Designing a nanobody against a bacterial DUF86 protein

The starting design is a nanobody (VHH) of 117 residues, and modelling finds no dependable way for it to sit on its target, a bacterial DUF86 domain-containing protein. All structures and outcomes here are computed, and none has been measured in an experiment.

Target: MLNKDYYLLLSIQETLKKIIKYSSDYLNAEDFYENDRDFDATMMNFIVLGEEVGKLSDEFKQRHDQINWEKIYGLRNIIAHHYFGINVDLIWQIVENDISKLNEQIKPLIQSK

Starting nanobody: QVQLVESGGGLVQAGDSLRLSCAASGRYSSIRYMGWFRQAPGKERERVASIFWSFGFTDYADSVKGRFTISRDNAKRTLYLQMNTLKPEDTAVYYCAADSRYGEIYWGQGTQVTVSS

Residues are numbered sequentially along each chain, without an antibody numbering scheme. Each step mutates the template, meaning the best design so far, and is compared with it.

1. The nanobody's Arg32 in CDR1 and Asp99 in CDR3 have no reliable contacts to begin with. Does Arg32Leu/Asp99Trp weaken binding? Yes, it is predicted to. Trading these charges for hydrophobic side chains leaves the placement uncertain, so contacts cannot explain the decline, and neither mutation can be blamed alone.

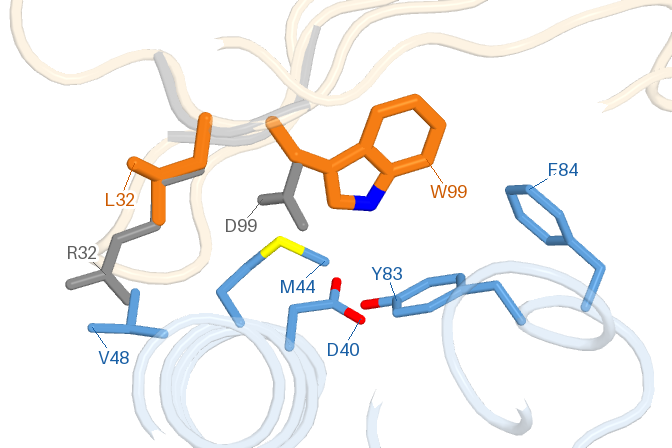
Arg32Leu/Asp99Trp near target Asp40, Met44, Tyr83 and Phe84, with the old binder laid onto the new pose (old side chains gray, new ones orange, target residues blue). Dashes in these pictures mark polar contacts in a single prediction; the text goes by what most predictions agree on, which may be fewer bonds.

2. Gly103, also in CDR3, has no known partner either. Does Asp99Leu/Gly103Leu improve binding, or is it a liability? It improves predicted binding, and this design becomes the template. A pose emerges, with Leu99 against the target's Tyr83 and Phe84, and Leu103 against its Val88. Leucines probably suit this nonpolar patch better than a charge and a bare backbone, though the credit belongs to the pair.

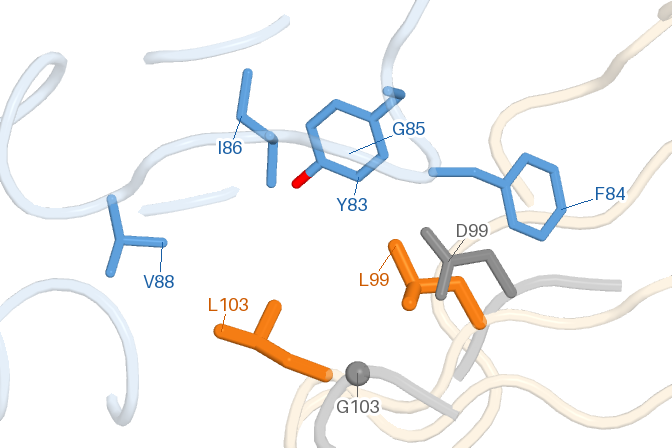
Asp99Leu/Gly103Leu beside target Tyr83, Phe84 and Val88.

3. In CDR2, Phe52 rests on the target's Ile47, Ile79 and Tyr83. What should Phe52His do to complex formation? The complex is predicted to be strongly disfavoured, and the pose becomes unreliable. Histidine's smaller, more polar ring is probably a poor match for these hydrophobic neighbours.

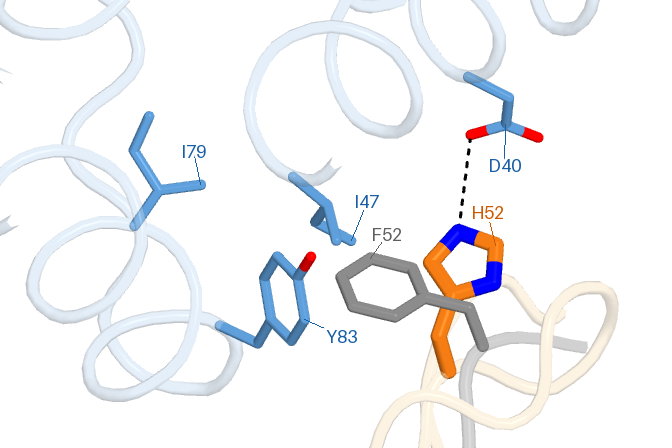
Phe52His with target Ile47, Ile79 and Tyr83.

4. Starting from those same Phe52 contacts, does Phe52Trp improve binding to the target? No, it makes predicted binding worse. Tryptophan keeps the target's Ile79 but exchanges Ile47 and Tyr83 for Asp40 and Met43. Elsewhere, binder Tyr33 leaves target Phe84, binder Leu99 leaves target Tyr83, and binder Arg47 loses its hydrogen bond to the backbone of target His81. The larger ring seems to push the surrounding interface out of register.

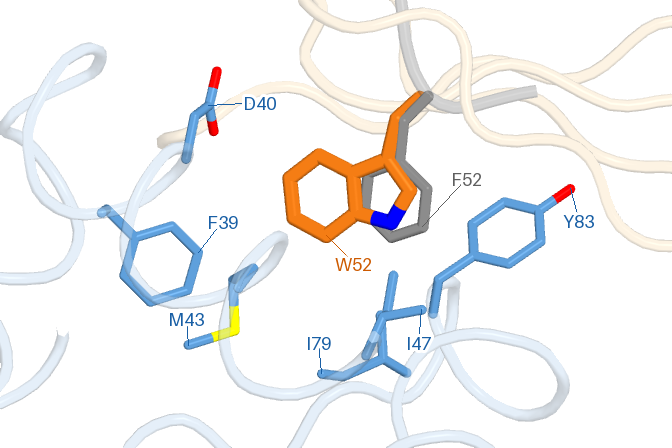
Phe52Trp among target Asp40, Met43, Ile47, Ile79 and Tyr83.

5. Further along CDR2, Phe57 covers the target's Ile47 and Ala80. Is Phe57Lys an upgrade over the template? No, it is a large predicted downgrade, with no trustworthy pose. A flexible, charged chain presumably cannot replace a flat ring on this nonpolar helical surface.

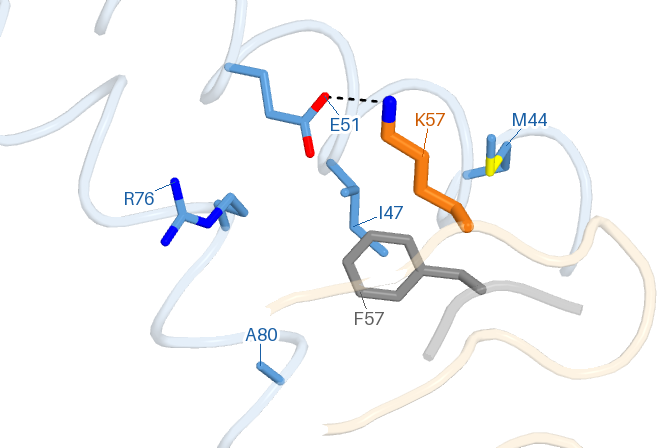
Phe57Lys near target Ile47, Glu51, Arg76 and Ala80.

6. Phe55, in the same loop, lies along the target's Asp40, Met44 and Ile47. Does Phe55Thr weaken binding? Yes, severely, according to the prediction, and the nanobody loses its defined placement. Threonine is probably too short and polar to cover this stretch of helix.

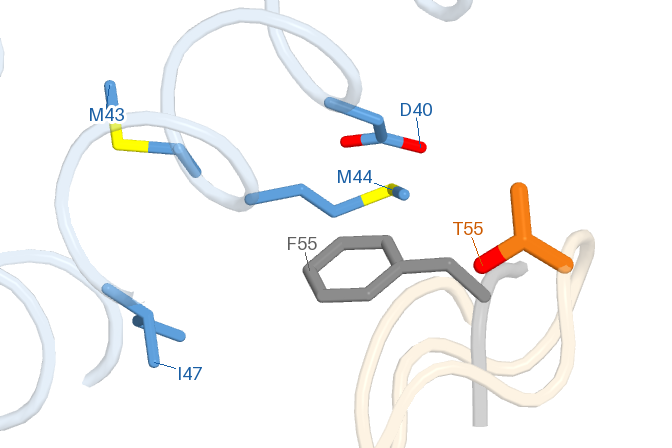
Phe55Thr with target Asp40, Met43, Met44 and Ile47.

7. Phe55Tyr adds a hydroxyl to the ring lying on that same helix. Does it improve binding, or is it a liability? It is a serious predicted liability, again without a settled pose. Being aromatic is apparently not enough here, perhaps because the hydroxyl lacks room or a hydrogen-bond partner.

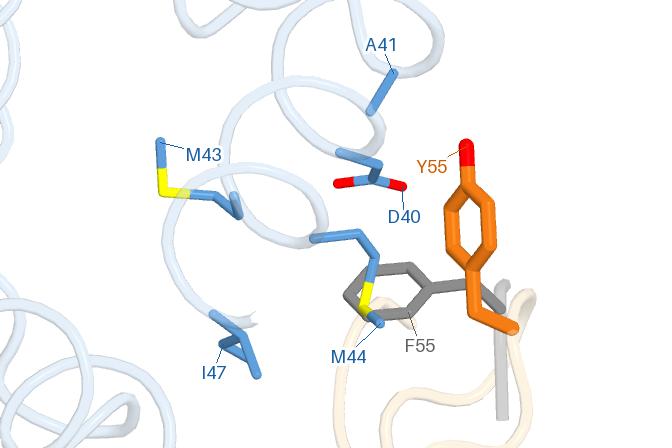
Phe55Tyr with target Asp40, Ala41, Met43, Met44 and Ile47.

8. Gly35 in CDR1 just grazes the target's Phe84, while Asp59 in CDR2 touches its Ala80 and hydrogen-bonds to its His81. How will Gly35Met/Asp59Thr affect complex formation? The complex is predicted to be disfavoured, and its geometry becomes uncertain. Methionine may crowd Phe84, or threonine may miss the hydrogen bond, but this step cannot separate the two.

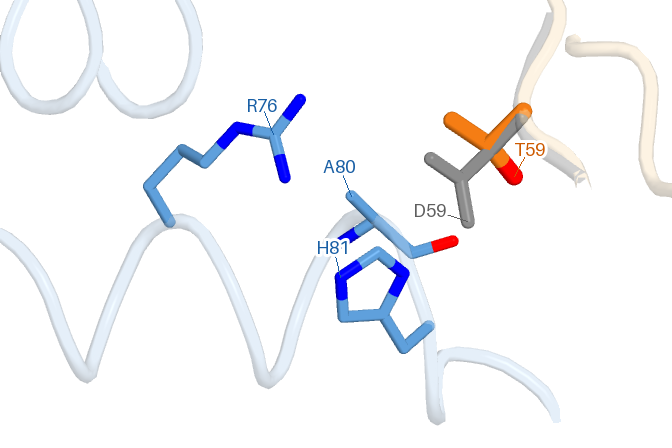
Asp59Thr near target Arg76, Ala80 and His81, with the variant laid onto the earlier design's pose.

9. In the template, the binder's Arg32 forms salt bridges with target Asp36 and Asp40, hydrogen-bonds to the backbone of target Tyr33, and leans on target Phe39 and Tyr83. Does Arg32Gln improve binding? No, predicted binding is far worse, and no convincing pose remains. Glutamine can donate hydrogen bonds, but it lacks the reach and positive charge that this acidic site seems to need.

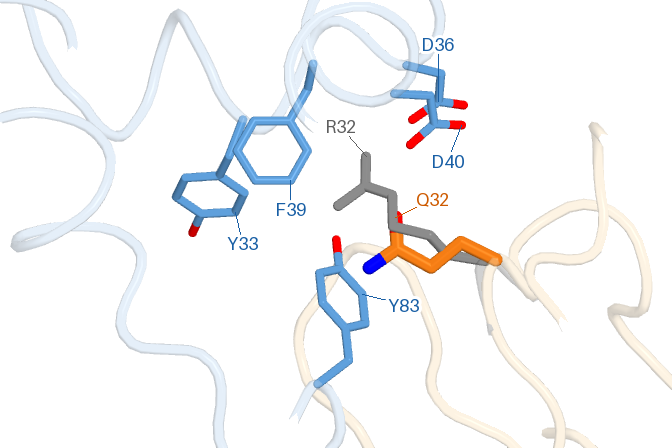
Arg32Gln near target Tyr33, Asp36, Phe39, Asp40 and Tyr83, with the variant laid onto the earlier design's pose.

10. Back at Phe57, which sits over the target's Ile47 and Ala80, is Phe57Ile an upgrade? No, the model makes it a steep downgrade and cannot place it reliably. Isoleucine is hydrophobic but branched and shorter. Together with the lysine result, this suggests that the ring's shape matters.

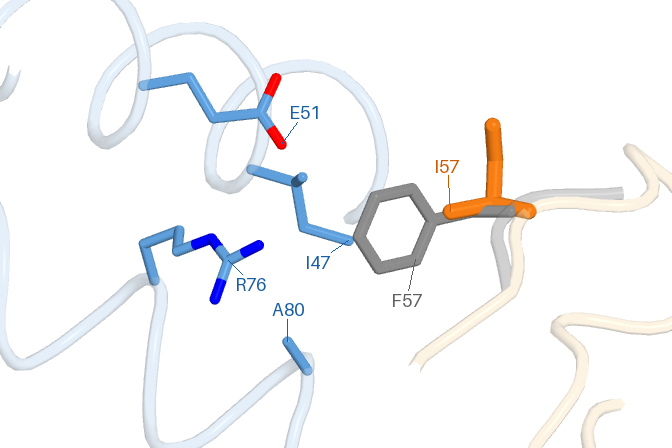
Phe57Ile near target Ile47, Arg76 and Ala80, with the variant laid onto the earlier design's pose.

11. Arg101 in CDR3 lies against the target's Asp36 and forms a salt bridge with it. Does Arg101Asp weaken binding? Yes, the predicted loss is large, and the pose is no longer dependable. Reversing the charge probably turns attraction into repulsion.

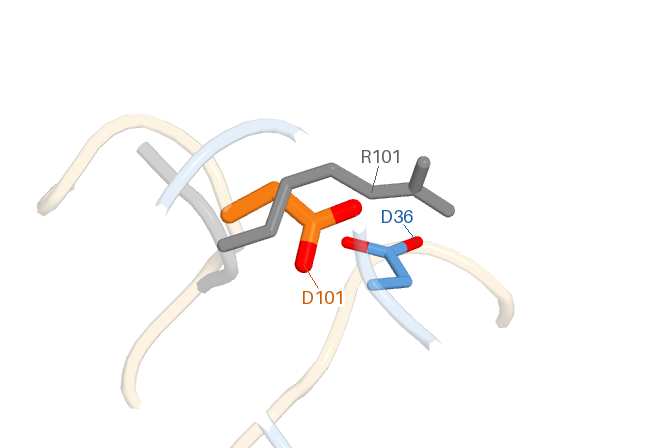
Arg101Asp near target Asp36, with the variant laid onto the earlier design's pose.

12. The binder's Phe55 contacts target Asp40, Met44 and Ile47, and its Leu99 contacts target Tyr83 and Phe84. Does Phe55Ser/Leu99Val help binding, or is it a liability? It is a major predicted liability, leaving no clear pose. Both side chains shrink, which probably costs packing. The earlier substitutions at position 55 make serine a sufficient suspect, so we learn little about valine.

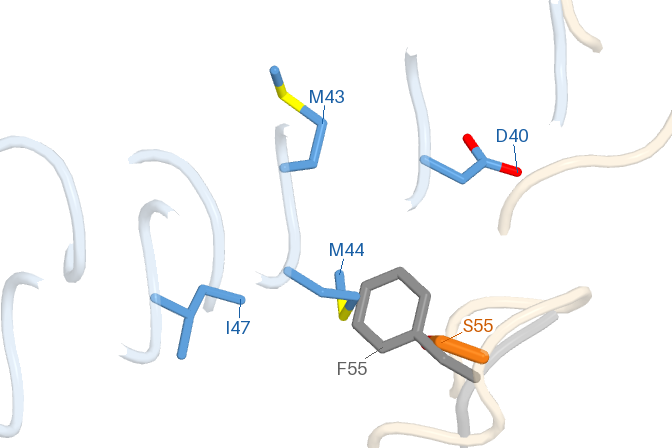
Phe55Ser with target Asp40, Met43, Met44 and Ile47.

13. Consider Arg32 again, paired with the target's Asp36 and Asp40 and flanked by its Phe39 and Tyr83. What do you expect of Arg32Phe? Complex formation is predicted to be heavily disfavoured, and the placement becomes doubtful. A ring might suit the aromatic neighbours, but like glutamine it cannot form salt bridges, which again points to the charge.

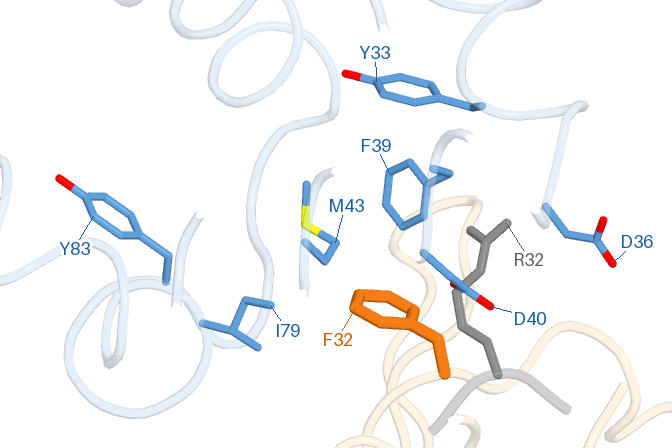
Arg32Phe among target Tyr33, Asp36, Phe39, Asp40 and Tyr83.

14. The binder's Asp59 touches target Ala80 and hydrogen-bonds to target His81. Does Asp59His improve binding? No, predicted binding gets worse, with no secure pose. This time the mutation stands alone, suggesting that a small carboxylate partners His81 better than a bulkier, mostly neutral ring.

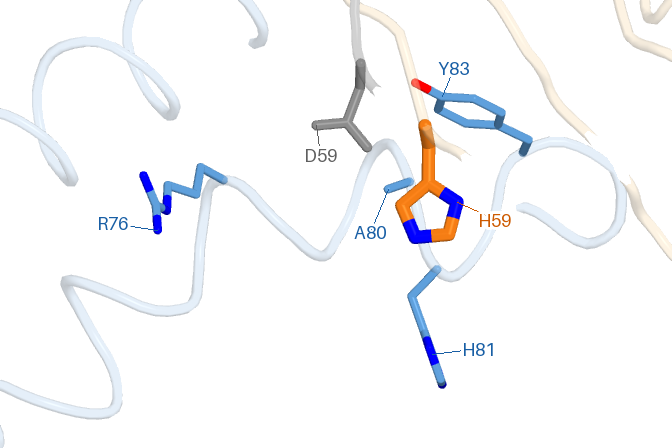
Asp59His near target Arg76, Ala80, His81 and Tyr83.

15. At the base of CDR3, Ala97 touches the target's Phe84. Is Ala97Lys an upgrade over the template? Yes, it is a predicted upgrade and is carried forward. Lysine still meets Phe84, while binder Arg47 loses contact with target His81 and binder Ile105 with target Phe84. Its long chain may fit the ring better, but the contacts do not really explain the gain.

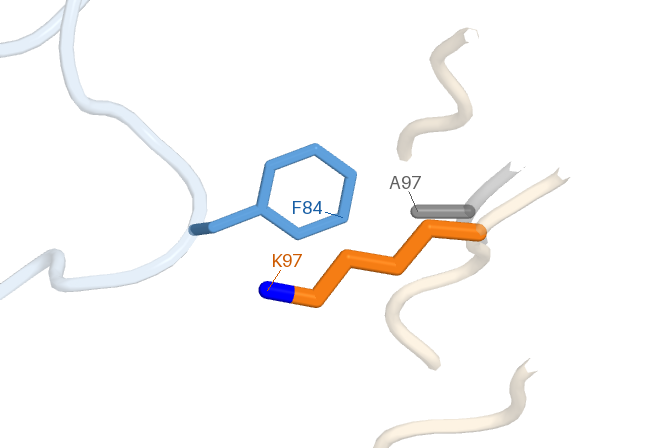
Ala97Lys beside target Phe84.

16. Phe57 still covers the target's Ile47 and Ala80. Does Phe57Tyr weaken binding? No, it is predicted to strengthen it, and the mutation joins the template. The ring keeps its contacts and the residue gains a hydrogen bond to the target's Arg76. Tyrosine probably succeeds by preserving the shape that lysine and isoleucine lack while placing a hydroxyl near a partner.

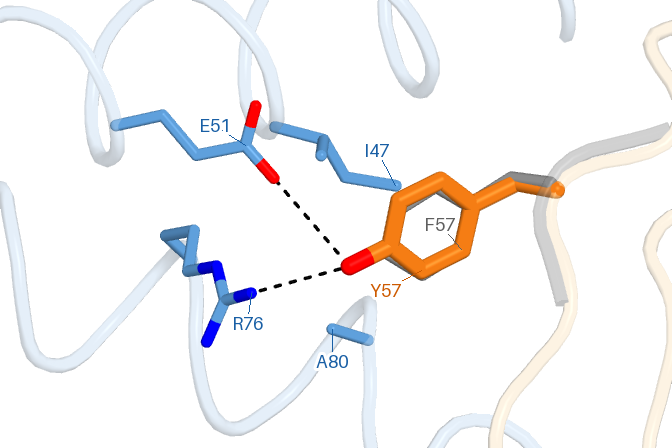
Phe57Tyr with target Ile47, Glu51, Arg76 and Ala80.

17. The binder's Leu103 now nestles against target Tyr33 and Val88. Does Leu103Tyr improve binding, or is it a liability? It is a large liability in the prediction. Tyrosine keeps these neighbours and also reaches the target's Ile86, so the contacts alone do not account for the loss. The rigid, polar-tipped ring may simply fit less comfortably.

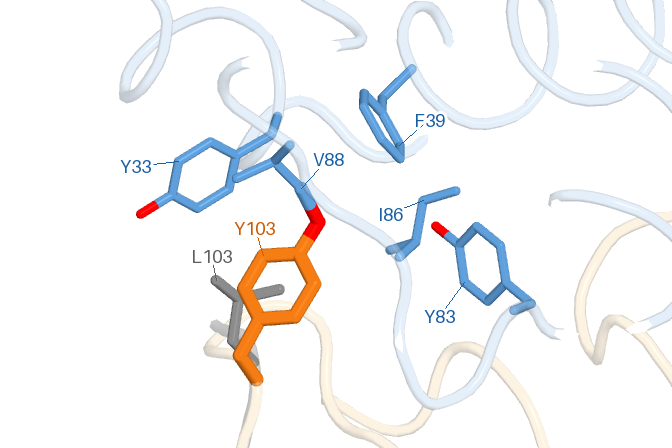
Leu103Tyr among target Tyr33, Ile86 and Val88.

18. The binder's Phe52 now rests on target Ile79 and Tyr83, while its Arg101 lies against target Asp36, forms a salt bridge with it and hydrogen-bonds to the backbone of target Glu34. What will Phe52His/Arg101Lys do to complex formation? The complex is predicted to be strongly disfavoured, with no credible pose. Phe52His was already very damaging alone, so we cannot tell whether lysine could stand in for arginine.

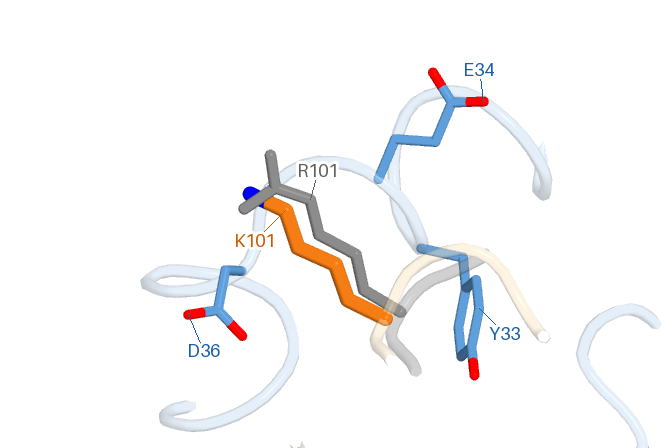
Arg101Lys near target Tyr33, Glu34 and Asp36.

The best design overall is the template from step 16, carrying Phe57Tyr/Ala97Lys/Asp99Leu/Gly103Leu. It is predicted to bind far better than the start, although its modelled interface is only moderately confident.

Final nanobody: QVQLVESGGGLVQAGDSLRLSCAASGRYSSIRYMGWFRQAPGKERERVASIFWSFGYTDYADSVKGRFTISRDNAKRTLYLQMNTLKPEDTAVYYCKALSRYLEIYWGQGTQVTVSS

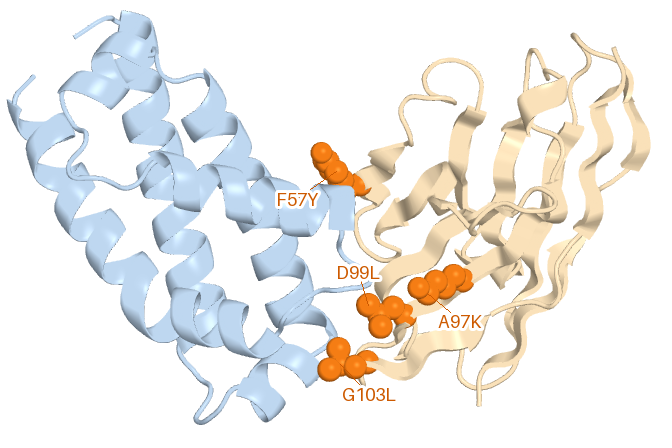
The whole final complex, with the target pale blue, the binder pale orange and the side chains that differ from the start as orange spheres.

So what does this target want from a binder? The predictions favour nonpolar cover for the loop bearing its Tyr83 and Phe84 and for nearby Val88. Leucines at binder positions 99 and 103 supply it, alongside the binder's Tyr33, framework Phe37 and Lys97. Across the target's helices, they favour closely fitted rings in CDR2: Phe52 on Ile79 and Tyr83, Phe55 on Asp40, Met43 and Met44, and Tyr57 on Ile47 and Ala80, with its hydroxyl toward Arg76. For the target's acidic Asp40 and Asp36 they favour arginines at binder positions 32 and 101, and for its His81 an aspartate at 59.

The predictions argue against removing the charge at binder position 32, reversing it at 101, replacing the CDR2 rings with non-aromatic side chains, and using histidine at 52 or 59. Extra bulk is no safe bet either: tyrosine is favoured at 57, where it finds a hydrogen-bond partner, but tyrosine at 55 or 103 and tryptophan at 52 are all predicted to weaken binding.